Client: My antibody Fv covers a largely helical, charge-rich surface of a YpoC-like domain-containing protein from Bacillales, along with neighbouring strands and loops.

Target: MPIDGKRFDKEALSPYFTDWETKRETIEALYAQKDKRAAEKMRDAVEMYERLLELGGVETDVRSGREVYRLSPLNGDERLEFVKAKLTSHYAYVQLDALFGEMKKKAARLAVRLK

Starting Fv: VH: EVQLVQSGAEVKKPGESLKISCQAFGYSSTSLRIEWIRQMPGQGLEWIGLISDTFGFTNYNENFKGQATLSADKSSSTAYLQWSSLKASDTAMYFCARAHGNYVTGGAFEYWGQGTMVTVSS VL: DVVMTQTPLSLPVTPGEPASISCTSGQSLLSSNGVNREHWYLQKPGQSPKLLIYKASNRFSGVPDRFSGSGSGTDFTLKISRVEAEDVGVYFCSQKYFGELTFGQGTKLEIK

Here is the predicted structure of the unmutated complex.
Amino acid sequence: MPIDGKRFDKEALSPYFTDWETKRETIEALYAQKDKRAAEKMRDAVEMYERLLELGGVETDVRSGREVYRLSPLNGDERLEFVKAKLTSHYAYVQLDALFGEMKKKAARLAVRLK
Amino acid sequence: EVQLVQSGAEVKKPGESLKISCQAFGYSSTSLRIEWIRQMPGQGLEWIGLISDTFGFTNYNENFKGQATLSADKSSSTAYLQWSSLKASDTAMYFCARAHGNYVTGGAFEYWGQGTMVTVSS
Amino acid sequence: DVVMTQTPLSLPVTPGEPASISCTSGQSLLSSNGVNREHWYLQKPGQSPKLLIYKASNRFSGVPDRFSGSGSGTDFTLKISRVEAEDVGVYFCSQKYFGELTFGQGTKLEIK
Repeated sequence: MPIDGKRFDKEALSPYFTDWETKRETIEALYAQKDKRAAEKMRDAVEMYERLLELGGVETDVRSGREVYRLSPLNGDERLEFVKAKLTSHYAYVQLDALFGEMKKKAARLAVRLK
Repeated sequence: EVQLVQSGAEVKKPGESLKISCQAFGYSSTSLRIEWIRQMPGQGLEWIGLISDTFGFTNYNENFKGQATLSADKSSSTAYLQWSSLKASDTAMYFCARAHGNYVTGGAFEYWGQGTMVTVSS
Repeated sequence: DVVMTQTPLSLPVTPGEPASISCTSGQSLLSSNGVNREHWYLQKPGQSPKLLIYKASNRFSGVPDRFSGSGSGTDFTLKISRVEAEDVGVYFCSQKYFGELTFGQGTKLEIK
């Protein structure tokens, strides 16, 4: 049986959150310039966000019996779908930044609970 | 259990409009997110677009912009597909579908309506 | 615009024998995280499509283990180790990436 506390390593997540923080200002500047590279960098950031979802692991949703990501923010799947559909909009960046921040807070709470 | 139930088959003439529905059951969420797919007789599947009422947005396949309009009614958990100025070539089975409310399956469609057959003939 | 191409389009199979369906995309479906954004559906006669395989190789809940998916990048394969009568129908591969969703043309599997 896997051991939950050892399978959730907050330190393994840190490089992803740090990478977002180093890239987010560049992405925002590209949107302000209406530069097409904003959308390309946003795609990379979404894939990084999705990797964080996988690294956080899954739990069984009581209502559906399906697996759900432990680190997914409230309404995270709807919010991420908006980001993916609207990459040319600065609102996608604002939403993705919020998702990263909320995920980081959830990761901190989960690490405390599993120690 | 999630179920998607679509409105019944329709027979239309060229130039008429279409409005078909997809009602979701088995959710406690106030959120409705539905994607629409059509299948012409004997042919493959074509994605039409997505409606999400959480942010009130739509996303359309470029090939169907100006023809398809997606909408939703939160109070009845019902999504609608409207199609303007039908042609005989719009004869197809129209499906609604939804991914599960997380991304473990990568947004693959886990739930499908039964389909609505639309026949456009003179 | 991601084109998904399936071969063969028609696949007659003797019951108990294996079957294999190829799906090729016009661009790589492999994310930087090593996840392939490719899925397989089966549409049995008179029914709606149903999910079989997600993310190239993961069987969806309730799908028999005789179904398997493999491949990466641009080339993907669906295999049925021993075809049963209930497996007849049209098989579709698909991709979904940042607001684009496309399907292959479909492969009609029939019992000969």

Consultant: Nothing here is measured: the structures and all effects on binding are a model's predictions. Numbering is sequential along each chain. Binder residues carry VH or VL, and unlabelled residues are the target's. The template is the best design so far.

Client: Does VH His100→Leu + VH Val104→Tyr improve binding?

Consultant: No, a regression is predicted. In CDR-H3, VH Leu100 still rests against Arg66 but cannot make histidine's hydrogen bond to Ser64. VH Tyr104 gains a hydrogen bond to Glu67 while giving up valine's contact with Tyr69. Either substitution could be responsible.

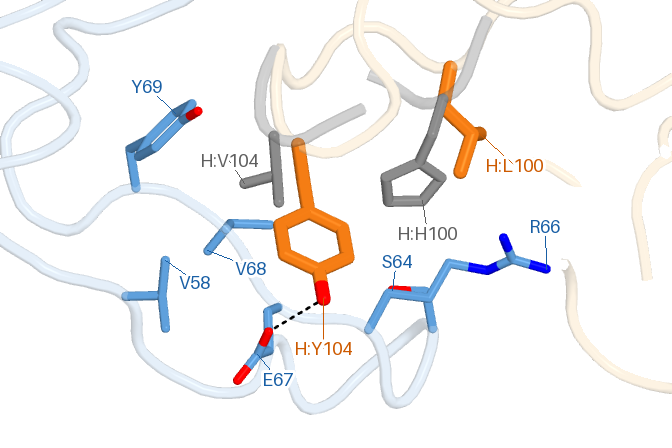
VH His100→Leu + VH Val104→Tyr near Ser64, Arg66, Glu67 and Tyr69, with old side chains gray, new ones orange and target residues blue. Here and below, any dashes link polar atoms that lie close in one sampled model; the description keeps to bonds found in a majority of the models.

Client: I need a binder at least as good as the template. Does VL Ser32→Tyr + VL Lys55→Tyr clear that bar?

Consultant: No, it is predicted to fall short. In CDR-L1, VL Tyr32 trades serine's side-chain hydrogen bond to Glu47 for packing against Glu47 and Arg51. In CDR-L2, VL Tyr55 loses lysine's salt bridge to Glu54 and hydrogen bond to Tyr69. The added packing probably cannot repay those polar losses.

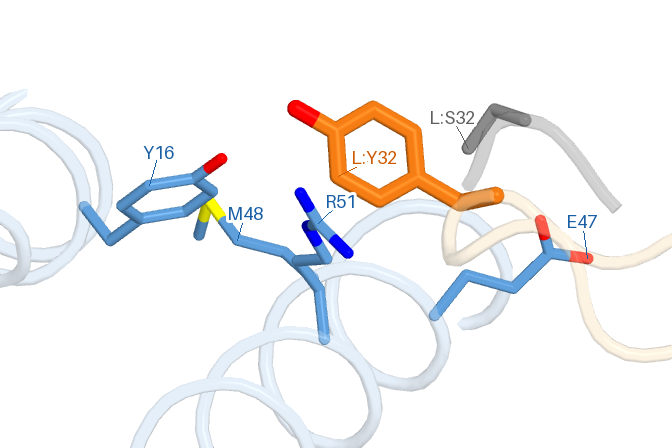
VL Ser32→Tyr beside Glu47 and Arg51.

Client: How does VH Ser52→Leu + VL Asn33→Phe fare?

Consultant: It fares better in the model and becomes the template. In CDR-H2, VH Leu52 replaces a hydrogen bond to Glu78 with packing against Glu78, Glu81 and Phe82. VL Phe33 gives up a bond to the Glu47 backbone and lies across Glu47, Met48 and Arg51. Both plausibly bury more nonpolar surface on the helices, including the carbon stems of charged residues, though this variant cannot divide the credit.

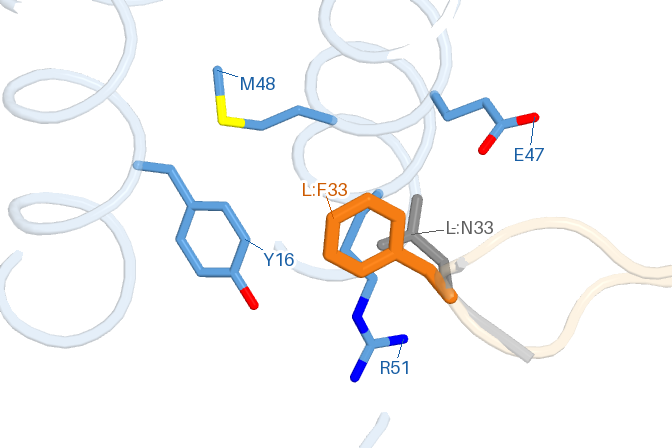
VL Asn33→Phe among Tyr16, Glu47, Met48 and Arg51.

Client: Categorise VH Leu52→His + VH His100→Gln: is it expected to enhance affinity, reduce it or be neutral?

Consultant: Affinity-reducing, by prediction. VH His52 touches only Glu78, losing leucine's reach to Glu81 and Phe82, while VH Gln100 keeps the Arg66 contact. VH Thr54 also loses its hydrogen bond to Glu78. I suspect the polar ring fits poorly, but its effect is not isolated.

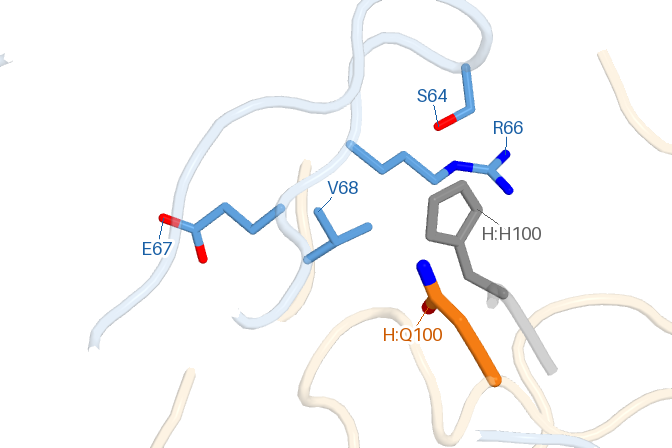
VH His100→Gln near Ser64 and Arg66.

Client: Is VH Val104→Tyr alone an improvement?

Consultant: No, it is a computed regression. Valine sits against Val68 and Tyr69; tyrosine contacts Val58, Glu67 and Tyr69 and hydrogen-bonds to Glu67. Its neighbours gain some contacts, but VH His100 leaves Arg66, and VH Tyr103 leaves Asp77 and Glu81. The larger ring may shift the loop unfavorably.

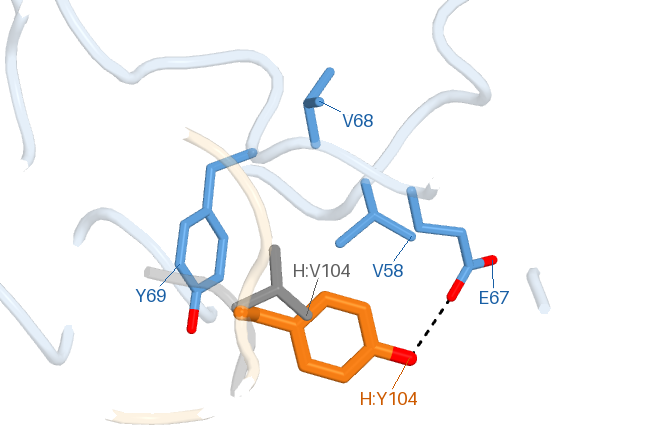
VH Val104→Tyr with Val58, Glu67, Val68 and Tyr69.

Client: Is VH Leu52→Tyr + VH Thr54→Val at least as good as the template?

Consultant: No, the prediction falls short. VH Tyr52 keeps Glu78 and Glu81 but misses Phe82, as histidine does. VH Val54 touches Glu78 but lacks threonine's hydroxyl to bond with it. Either loss could matter.

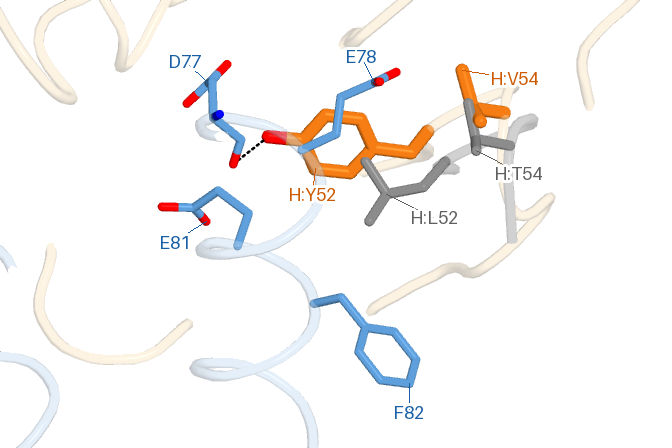
VH Leu52→Tyr + VH Thr54→Val near Glu78, Glu81 and Phe82.

Client: How does VH Thr30→Ile + VH Glu110→Arg fare against the target?

Consultant: It is predicted to fare worse. VH position 30, in CDR-H1, only grazes Asn75 with either residue. In CDR-H3, VH Glu110 forms a salt bridge with Arg66, whereas arginine finds no stable partner. Reversing the charge opposite a positive residue is the likelier cause.

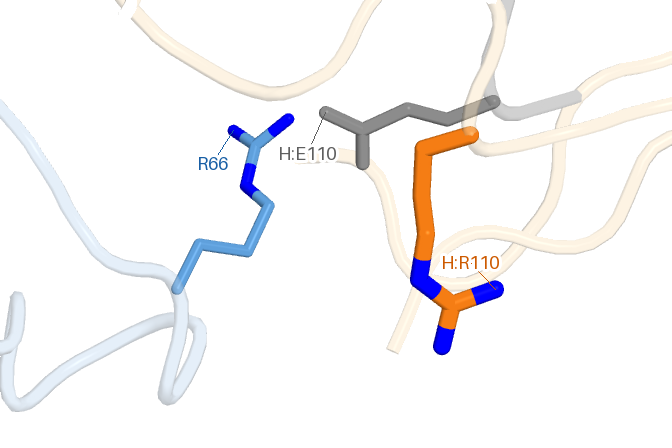
VH Glu110→Arg with Arg66.

Client: Which category fits VH Leu32→Arg + VL Phe60→Gln?

Consultant: Roughly affinity-neutral in the model, so the template stays. VH Arg32 leans on Glu78, which leucine only brushes, but VH Ser31 loses its hydrogen bond there. VL position 60 stays at the fringe of Arg66. Gains and losses may cancel.

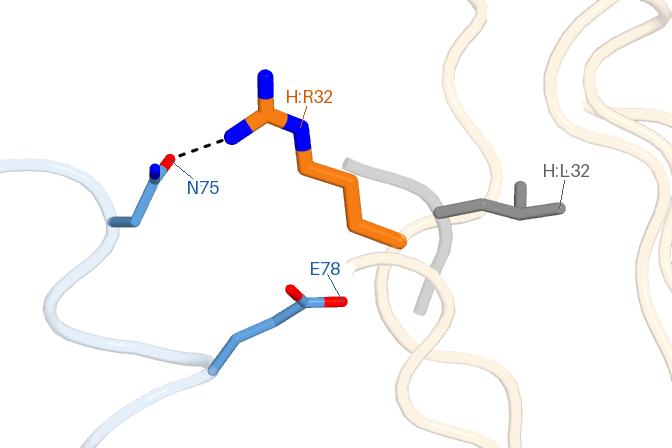
VH Leu32→Arg near Asn75 and Glu78.

Client: Does VH Thr54→Leu + VL Ser31→Asp represent an improvement?

Consultant: Yes, a predicted improvement, and both substitutions carry forward. VH Leu54 exchanges threonine's hydrogen bond to Glu78 for packing against Asn75 and Glu78, perhaps because it reaches farther than valine. VL Asp31 contacts Glu47 more fully than serine does, although their charges are alike. A salt bridge also appears between VH Arg98 and Asp77. Neither substitution can be credited alone.

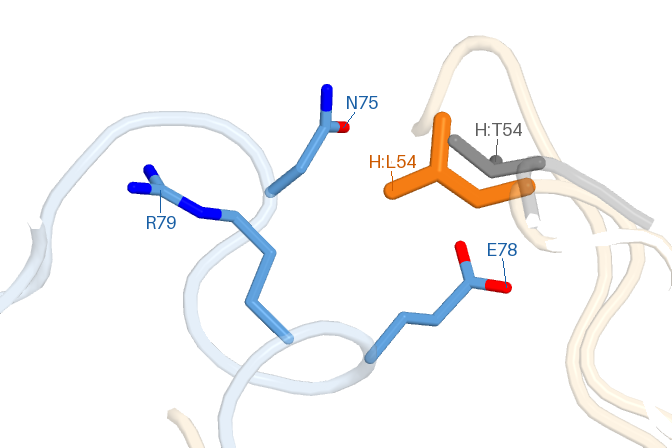
VH Thr54→Leu beside Asn75, Glu78 and Arg79.

Client: Does VH Thr30→Glu + VH Asp53→Ala clear the bar this template sets?

Consultant: Yes, it roughly matches it in the prediction, without replacing it. VH Glu30 remains peripheral, like threonine. VH Ala53 bonds to Glu78 through its backbone, where aspartate hardly makes contact, but VL Tyr97 loses its hold on Glu50. Neither original side chain appears essential.

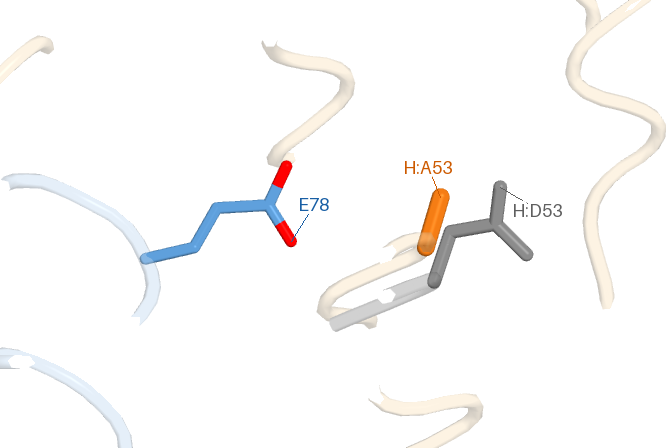
VH Asp53→Ala with Glu78.

Client: Briefly, how does VH Leu32→Asp + VL Phe33→Ser compare with the template?

Consultant: It fares far worse in the model. VL Phe33 covers Tyr16, Glu47, Met48 and Arg51 in the template; serine retains only Arg51. VH Asp32 gains a backbone hydrogen bond to Glu78, but the bridge from VH Arg98 to Asp77 disappears. Losing the aromatic cover probably matters most, though another negative charge near this acidic helix may contribute.

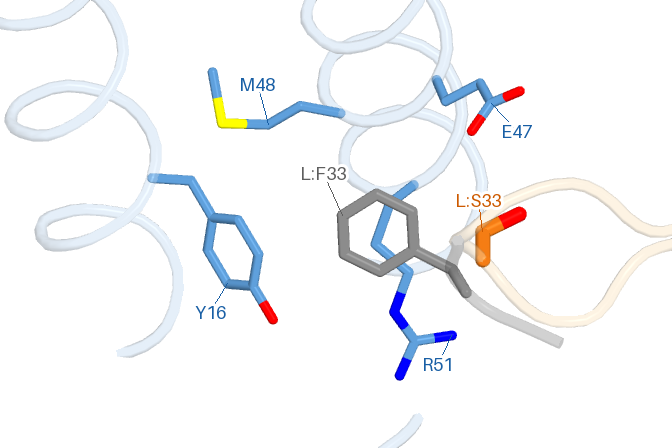
VL Phe33→Ser among Tyr16, Glu47, Met48 and Arg51.

Client: How would you categorise VH Tyr103→Ser?

Consultant: Affinity-enhancing, as computed, and it joins the template. Tyrosine bonds to Ser64 and lies against Arg66 and Val68, while serine merely skirts Glu67, Val68 and Tyr69. However, VH His100 now hydrogen-bonds to Asp61 and Ser64. The smaller residue may let CDR-H3 settle better, outweighing losses that include the VH Arg98 salt bridge.

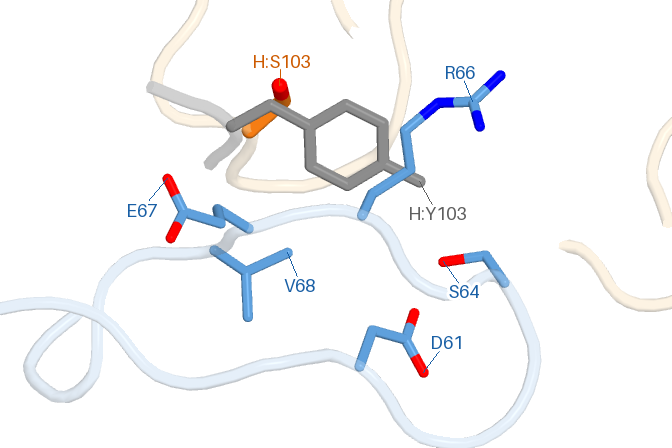
VH Tyr103→Ser near Asp61, Ser64, Arg66 and Val68.

Client: Does VH Tyr111→Asp + VL Phe98→Asp improve binding?

Consultant: No, the model expects a regression. VH Asp111 forms a salt bridge with Arg66 in place of tyrosine's hydrogen bond and packing. In CDR-L3, VL Phe98 nestles against Arg43, Val46, Lys84 and Leu87, whereas aspartate scarcely reaches Arg43. A short, charged side chain probably suits that partly hydrophobic patch poorly.

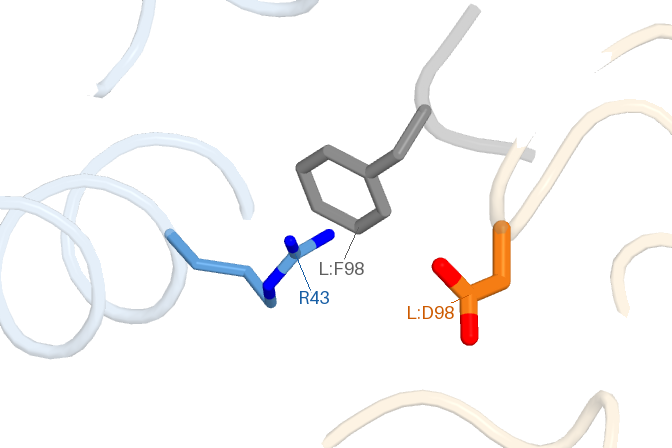
VL Phe98→Asp near Arg43, with the old binder laid onto the new pose.

Client: Is VL Arg37→Asn at least the template's equal?

Consultant: Yes, it is predicted to be about level, and the template is kept. Arginine bridges to Glu50 but also sits near the positive Lys84; asparagine makes no lasting contact. Removing an attraction and a repulsion together may explain the balance.

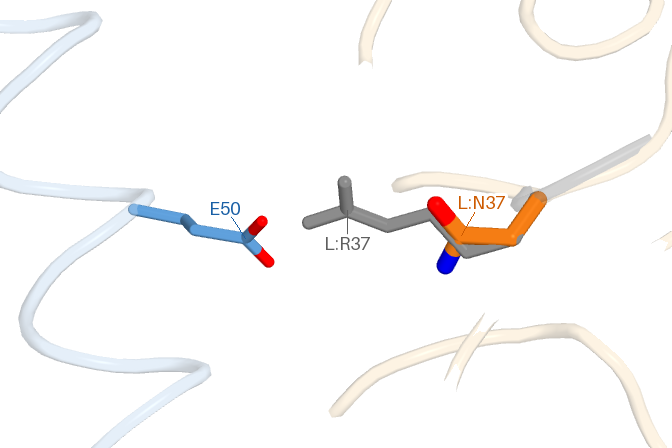
VL Arg37→Asn with Glu50.

Client: Which design is best overall?

Consultant: The one carrying VH Ser52→Leu + VH Thr54→Leu + VH Tyr103→Ser + VL Ser31→Asp + VL Asn33→Phe. It is predicted to be far better than the start, with a confidently modelled interface.

Final Fv: VH: EVQLVQSGAEVKKPGESLKISCQAFGYSSTSLRIEWIRQMPGQGLEWIGLILDLFGFTNYNENFKGQATLSADKSSSTAYLQWSSLKASDTAMYFCARAHGNSVTGGAFEYWGQGTMVTVSS VL: DVVMTQTPLSLPVTPGEPASISCTSGQSLLDSFGVNREHWYLQKPGQSPKLLIYKASNRFSGVPDRFSGSGSGTDFTLKISRVEAEDVGVYFCSQKYFGELTFGQGTKLEIK

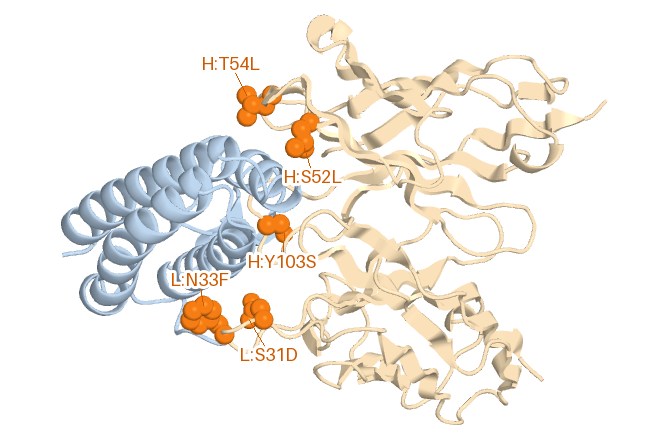
The final complex, with the target pale blue, the binder pale orange and side chains that differ from the start as orange spheres.

Client: What does this target want from a binder?

Consultant: The predictions favor hydrophobic cover on its helices, despite their many charges. That means aromatic rings at VL Phe33, over Tyr16 and Met48, and VL Phe98, over Val46 and Leu87. Around Glu78 and Phe82, it means aliphatic VH Leu52 and VH Leu54, alongside the unvaried VH Phe55 and VH Phe57.

They also favor keeping polar partners: VH Glu110 for Arg66, VL Lys55 for Glu54, VL Ser32 for Glu47, and VH His100 for Asp61 and Ser64. Along the strand from Glu67 to Tyr69, compact VH Ser103 and VH Val104 each outperform tyrosine in the model.

The predictions argue against bulk at those two positions, histidine or tyrosine at VH position 52, a positive charge at VH position 110, and small polar replacements for VL Phe33 or VL Phe98. The preferences at VH positions 103 and 104 rest on single substitutions; the others are inferred from paired ones and are less certain.